# A nanobody against a bacterial DUF1905 domain-containing protein

The target is a bacterial DUF1905 domain-containing protein, with the sequence: MNNKTYEFIAEIKKVPDIDGAYIEFPYDIKQEFGKGRVKVSATFNGESYNGSLVNMGLKNEDGSICYIIGIRKDIRQKINKQVGEKIKVTIKERE

The starting nanobody, numbered sequentially along its chain, is: DVQLQASGGGSVQAGGSLRLSCVASQNVDSMWYVGWYRQVPGSQRERVALIFSDEITYAGSVEGRFTISRDNAKNSIYLQMNNLKPEDSAVYYCRAYKGKSYWGQGTQVTVSS

All structures and outcomes here are computed predictions, not laboratory measurements.

## CDR1 and CDR3

The first design makes the change S30T in CDR1 and is predicted to be neutral. Ser30 only grazes the target's Met56, and threonine, with its extra methyl group, does the same. Elsewhere, the backbone of binder Asp29 gains a hydrogen bond to target Arg37, while binder Asp54 loses its hydrogen bonds to target Ser52. The starting sequence remains the parent, the design on which the next change is made.

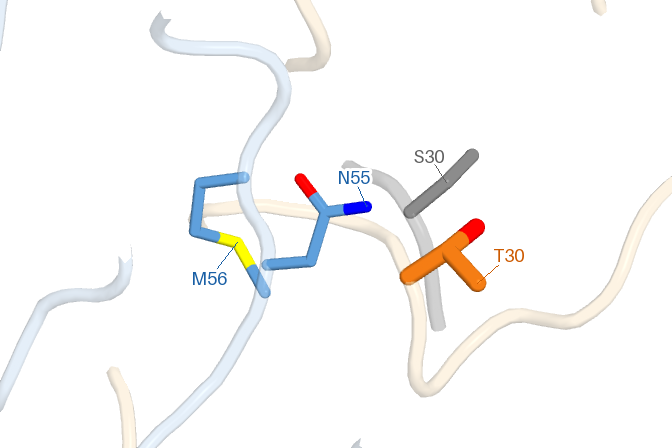
S30T beside target Asn55 and Met56, with the old side chain in gray, the new one in orange and target residues in blue. Only one of the repeated predictions is pictured each time, with dashes for its possible hydrogen bonds; a bond that most other predictions lack is treated as absent in the text.

K100R, in CDR3, ranks about level with the parent and is not kept. Neither lysine nor arginine makes lasting contact with the target, so exchanging one positive side chain for another probably has little to act on.

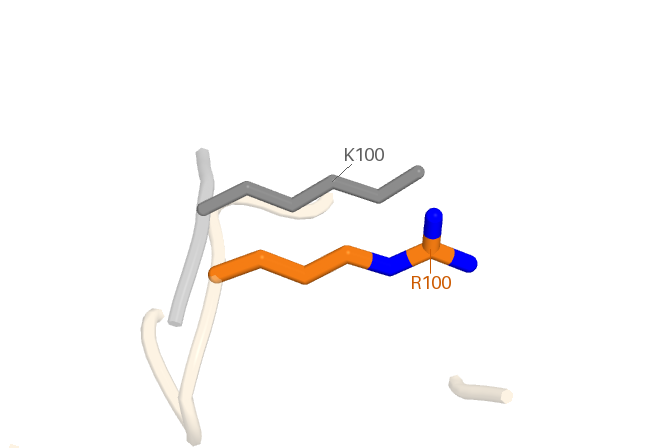
K100R, with no target residue near enough to be drawn.

Together, Y33F in CDR1 and Y97F in CDR3 are predicted to be deleterious. In the parent, Tyr33 lies against target Val15 and Ile18 and hydrogen-bonds to the backbone of Pro16, while Tyr97 rests on Pro16. Phenylalanine keeps each ring but removes its hydroxyl, and the design cannot be placed reliably on the target. Losing the Tyr33 hydrogen bond is a plausible cause, though the two changes cannot be separated.

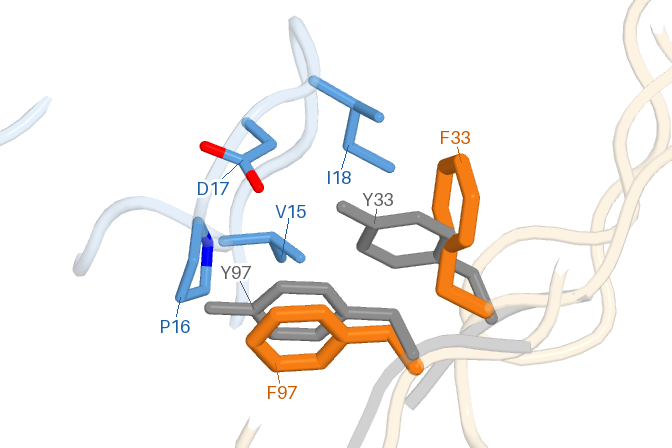
Y33F and Y97F, overlaid on the parent's pose, with target Val15, Pro16, Asp17 and Ile18.

## Around the target's Val15–Ile18 loop

S30T returns alongside L50V in CDR2, and this design ranks higher. Val50 touches target Ile18 as Leu50 did, Thr30 has no persistent contact, and binder Asp54 again loses its hydrogen bonds to target Ser52. Since S30T alone is neutral, L50V is the likelier contributor. A shorter hydrophobic side chain may fit better beside Ile18, but the contacts show no clear reason. Both changes enter the parent.

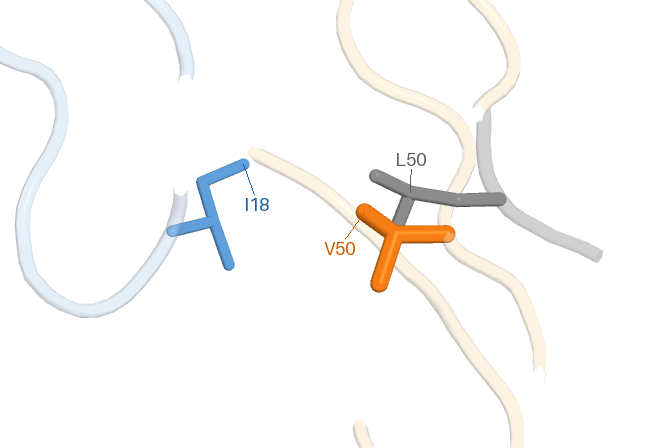
L50V next to target Ile18.

The CDR1 pair M31W and Y33L is predicted to bind much more weakly. The parent's Met31 only brushes target Met56, whereas Tyr33 covers Val15, Pro16 and Ile18 and supplies its hydrogen bond. With the changes, no dependable binding geometry emerges. Leucine lacks both ring and hydroxyl, and tryptophan adds considerable bulk, so either could be responsible.

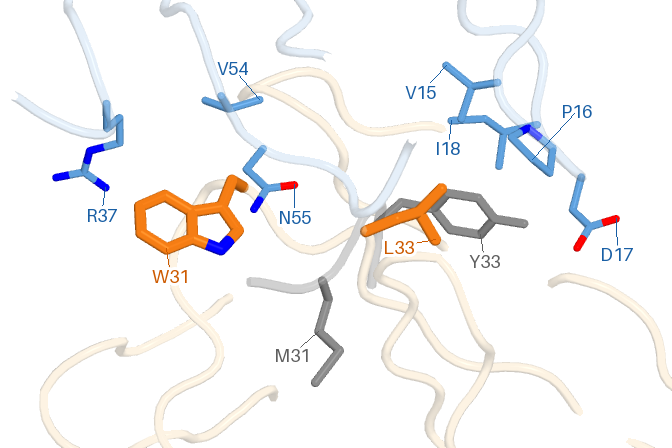
M31W and Y33L with target Val15 to Ile18, Arg37, Val54 and Asn55.

R95E, in CDR3, ranks lower. Arg95 forms a salt bridge with target Asp17, and with glutamate the binder's placement becomes uncertain. Reversing the charge probably turns an attraction into a repulsion, so the parent keeps arginine.

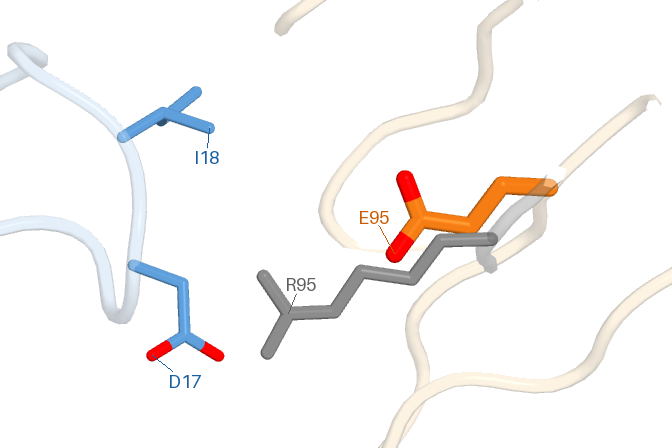
R95E near target Asp17 and Ile18.

## CDR2 and the neighboring loops

Combining M31L with the CDR2 change E55L is predicted to be deleterious. Leu31 skims target Met56 just as methionine did. Glu55 lies along target Arg72 and hydrogen-bonds to the backbone of Lys73, in a helix. Leu55 gives up that bond and touches Tyr49, Gly70 and Arg72, while binder Asp54 regains contacts with target Gly51 and Ser52. The added contacts do not rescue the design. An acid may suit this basic patch better, although M31L could share the cost.

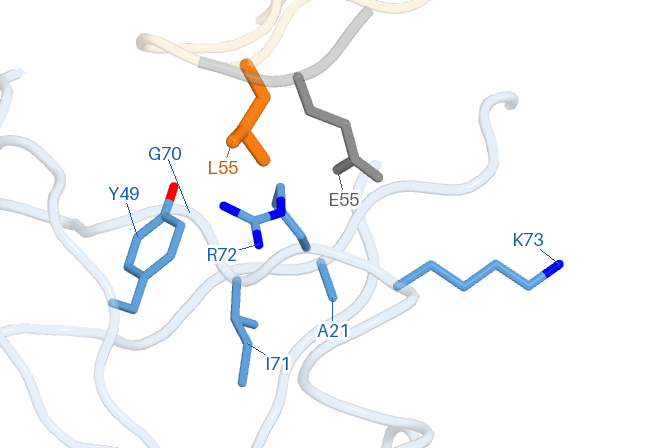
E55L among target Ala21, Tyr49 and Gly70 to Lys73.

A design carrying F52L in CDR2 and Y97D in CDR3 ranks far lower. The parent's Phe52 sits against target Val15, Ile18 and Gly70, and Tyr97 against Pro16. With both rings gone, the model finds no convincing arrangement of the complex. Leucine offers less flat surface, and aspartate brings a negative charge near target Asp17, but their separate effects are unknown.

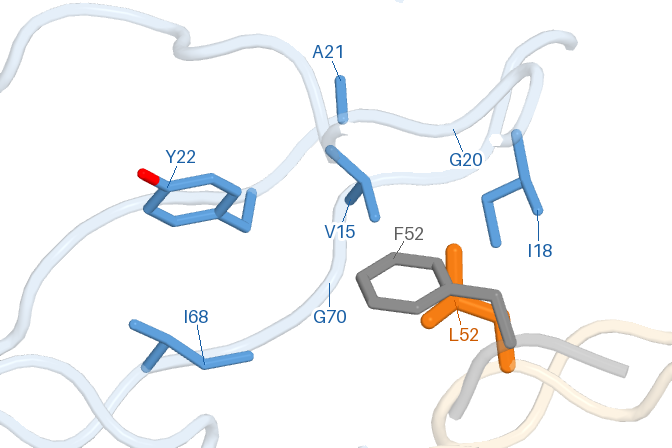
F52L with target Val15, Ile18, Gly20, Ala21, Tyr22, Ile68 and Gly70.

On its own, E55G is predicted to bind more weakly. Glycine has no side chain to lay along target Arg72 or offer to the Lys73 backbone, and the binder's position is left in doubt. Leucine and glycine both lack the carboxylate, which suggests that this group matters. Glu55 stays.

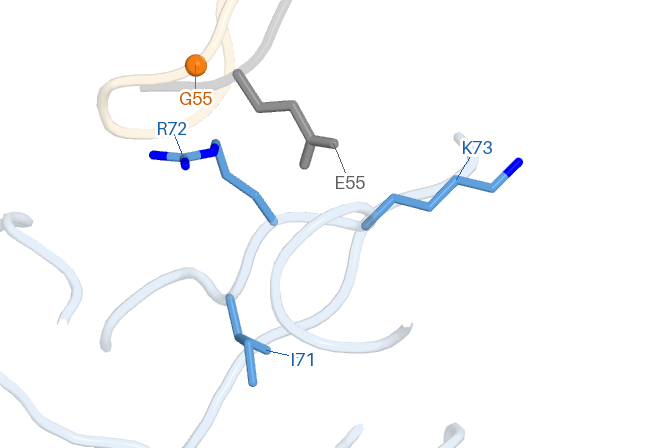
E55G beside target Ile71, Arg72 and Lys73.

W32M, in CDR1, is predicted to be beneficial. Trp32 spreads over target Val15, Pro16, Tyr22, Met56 and Leu58, while Met32 in this design touches only Val15 and Met56. The smaller footprint does not explain the gain, though a flexible side chain may settle into this hydrophobic patch more easily than a rigid indole. This design becomes the parent.

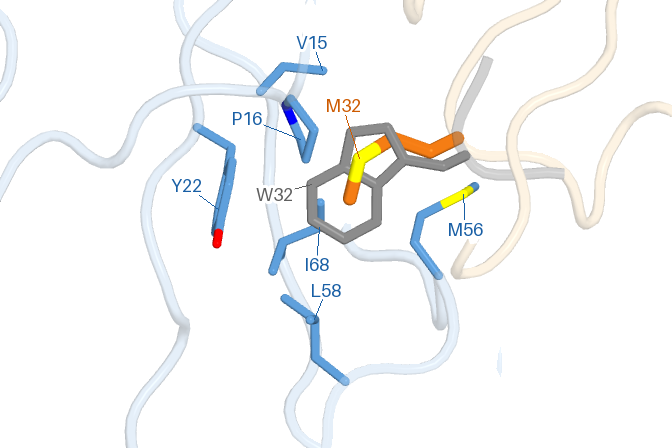
W32M with target Val15, Pro16, Tyr22, Met56, Leu58 and Ile68.

With S53M in CDR2, the nanobody is predicted to bind much more tightly. Ser53 hardly reaches target Tyr49, but methionine extends to Val54 and Ile68 on the target's strands. The gain probably comes from covering hydrophobic surface that a short, polar serine cannot use. Met53 is carried forward, and in the new parent the neighboring Asp54 engages target Tyr49 and Arg72.

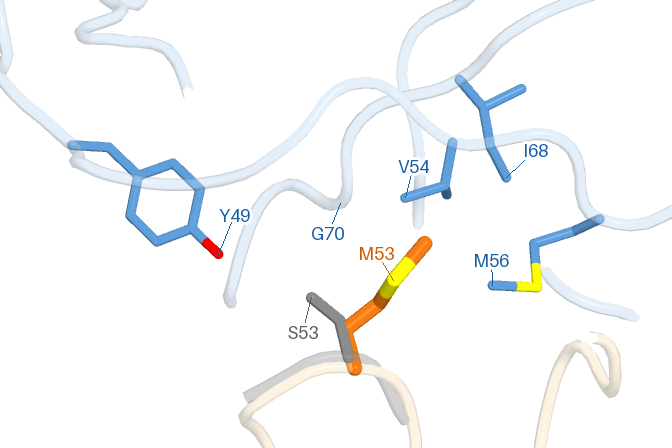
S53M with target Tyr49, Val54, Met56, Ile68 and Gly70.

## Binder positions 33 and 97

Y33V ranks far below this parent. Valine still touches target Ile18 but loses Val15, Pro16 and the hydrogen bond to the Pro16 backbone. The effect spreads to CDR2, where Met53 picks up target Gly70 and Asp54 loses contacts with Tyr49 and Arg72. A small hydrophobic group seems unable to replace tyrosine's reach.

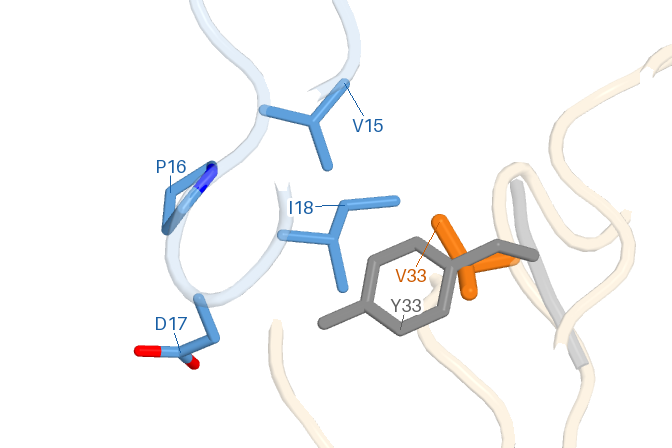
Y33V facing target Val15, Pro16, Asp17 and Ile18.

Y33S is predicted to be strongly deleterious. Serine has a hydroxyl, but it too reaches only target Ile18. Binder Val50 loses Ile18, Phe52 loses Val15, and Asp54 no longer rests against Tyr49. A new salt bridge from framework Arg47 to target Asp19, and new Met53 contacts with Ile69 and Gly70, do not compensate. Taken together, the variants at position 33 suggest that the ring both covers the loop and holds the hydroxyl where it can bond.

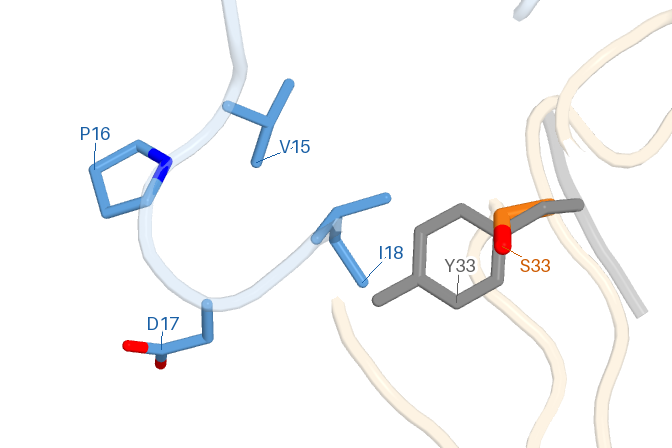
Y33S beside the target loop from Val15 to Ile18.

The Y97P design is predicted to bind far more weakly. Tyr97 lies against target Pro16, a favorable pairing of aromatic and proline rings, whereas Pro97 makes no sustained contact. Binder Tyr33 and Arg47 gain hydrogen bonds to target Asp17, but Asp54 loses its salt bridge to Arg72 and its close fit against Tyr49. Besides removing the aromatic ring, proline restricts the backbone and may distort CDR3. The parent is unchanged.

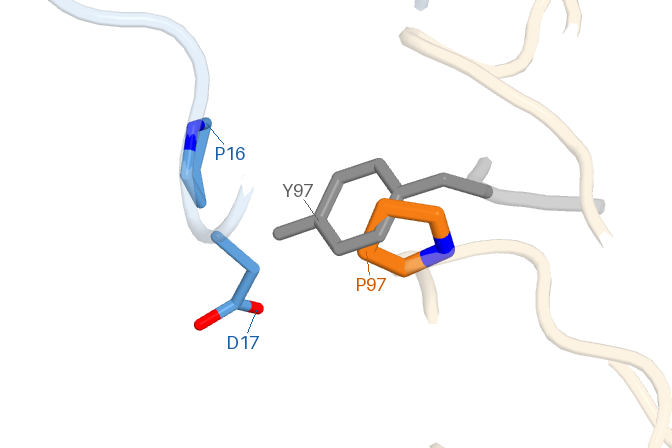
Y97P near target Pro16 and Asp17.

## CDR2 positions 52 and 54

D54Y paired with Y97I ranks much lower. In the parent, Asp54 nestles against target Tyr49 and Arg72, forming a hydrogen bond with the first and a salt bridge with the second. This design removes that charge along with the ring on target Pro16, and it yields no trustworthy placement. Either loss could account for the result.

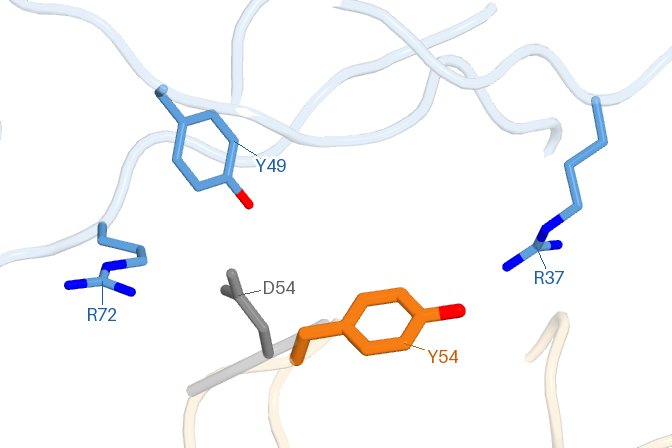
D54Y and Y97I, superimposed on the parent's pose, with target Arg37, Tyr49 and Arg72.

Made alone, D54F is predicted to be highly deleterious. Phenylalanine can form neither the hydrogen bond to target Tyr49 nor the salt bridge to Arg72, and it finds no stable contact in exchange. Replacing Asp54 can therefore be costly even with Tyr97 intact.

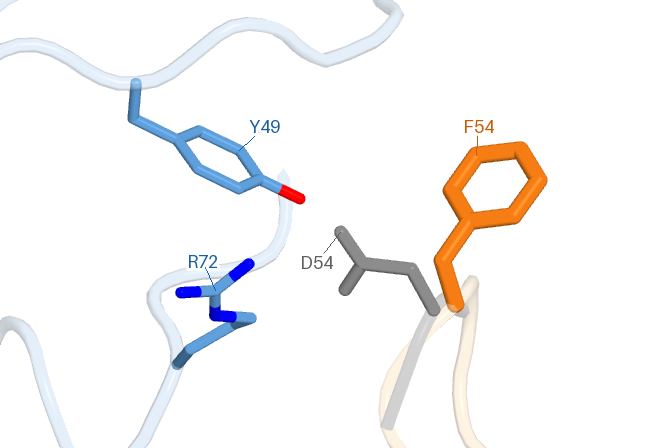
D54F with target Tyr49 and Arg72.

F52Y is predicted to be neutral. Tyrosine preserves the ring's contacts with target Val15, Ile18, Gly20 and Ala21 and adds a hydrogen bond to the Ala21 backbone. Binder Arg47 also gains contacts with target Asp17 and Ile18. The new bond may only repay the cost of taking a hydroxyl out of water, and the parent keeps Phe52.

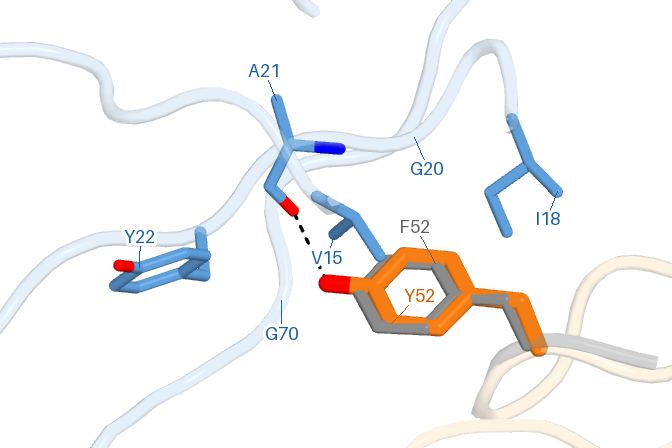
F52Y among target Val15, Ile18, Gly20, Ala21, Tyr22 and Gly70.

D54W ranks far lower than the parent. Tryptophan gives up the interactions with target Tyr49 and Arg72 and makes only glancing contact with Arg37. All the aromatic replacements at this position fare alike, which suggests that the site favors a small, negatively charged side chain.

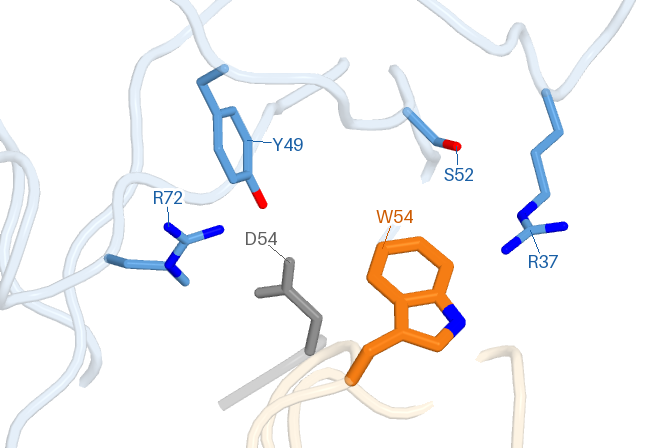
D54W with target Arg37, Tyr49, Ser52 and Arg72.

## The interface as a whole

The best design overall is the one produced by S53M, which carries S30T, W32M, L50V and S53M. It ranks far higher than the starting nanobody, and its interface is predicted with confidence.

Its sequence is: DVQLQASGGGSVQAGGSLRLSCVASQNVDTMMYVGWYRQVPGSQRERVAVIFMDEITYAGSVEGRFTISRDNAKNSIYLQMNNLKPEDSAVYYCRAYKGKSYWGQGTQVTVSS

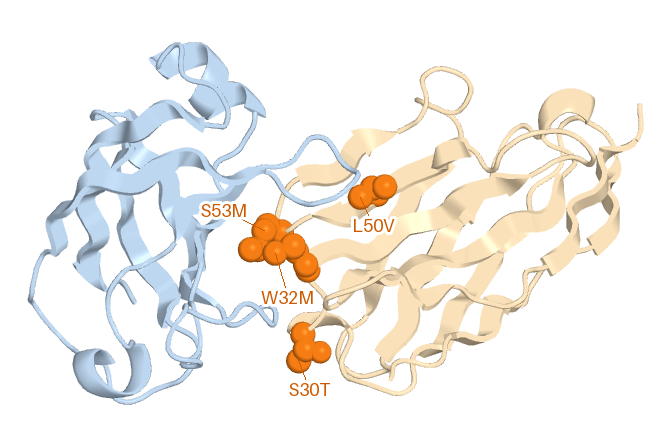
The final complex, with the target in pale blue, the binder in pale orange and the side chains that differ from the start as orange spheres.

The predictions favor a binder that surrounds the target's Val15–Ile18 loop with aromatic rings. Tyr33 covers the loop and hydrogen-bonds to the Pro16 backbone, Tyr97 rests on Pro16, and either phenylalanine or tyrosine serves at position 52. Val50 adds a small hydrophobic contact with Ile18.

On the adjoining hydrophobic surface, the predictions favor flexible, nonpolar side chains. Met53 reaches target Val54 and Ile68 and gives the largest gain, while Met32 lies against Val15, Tyr22, Met56 and Leu58 in the final complex. Matching charges complete the interface: binder Arg95 pairs with target Asp17, Asp54 with Tyr49 and Arg72, and Glu55 with Arg72 and the Lys73 backbone.

The changes to avoid, by these predictions, are shrinking Tyr33, putting proline at 97, reversing the charge at 95, placing an aromatic at 54 and stripping the side chain from Glu55. Conservative swaps at positions 30 and 100 make little difference. Extra contacts alone are a poor guide, since several designs gain them and rank no higher.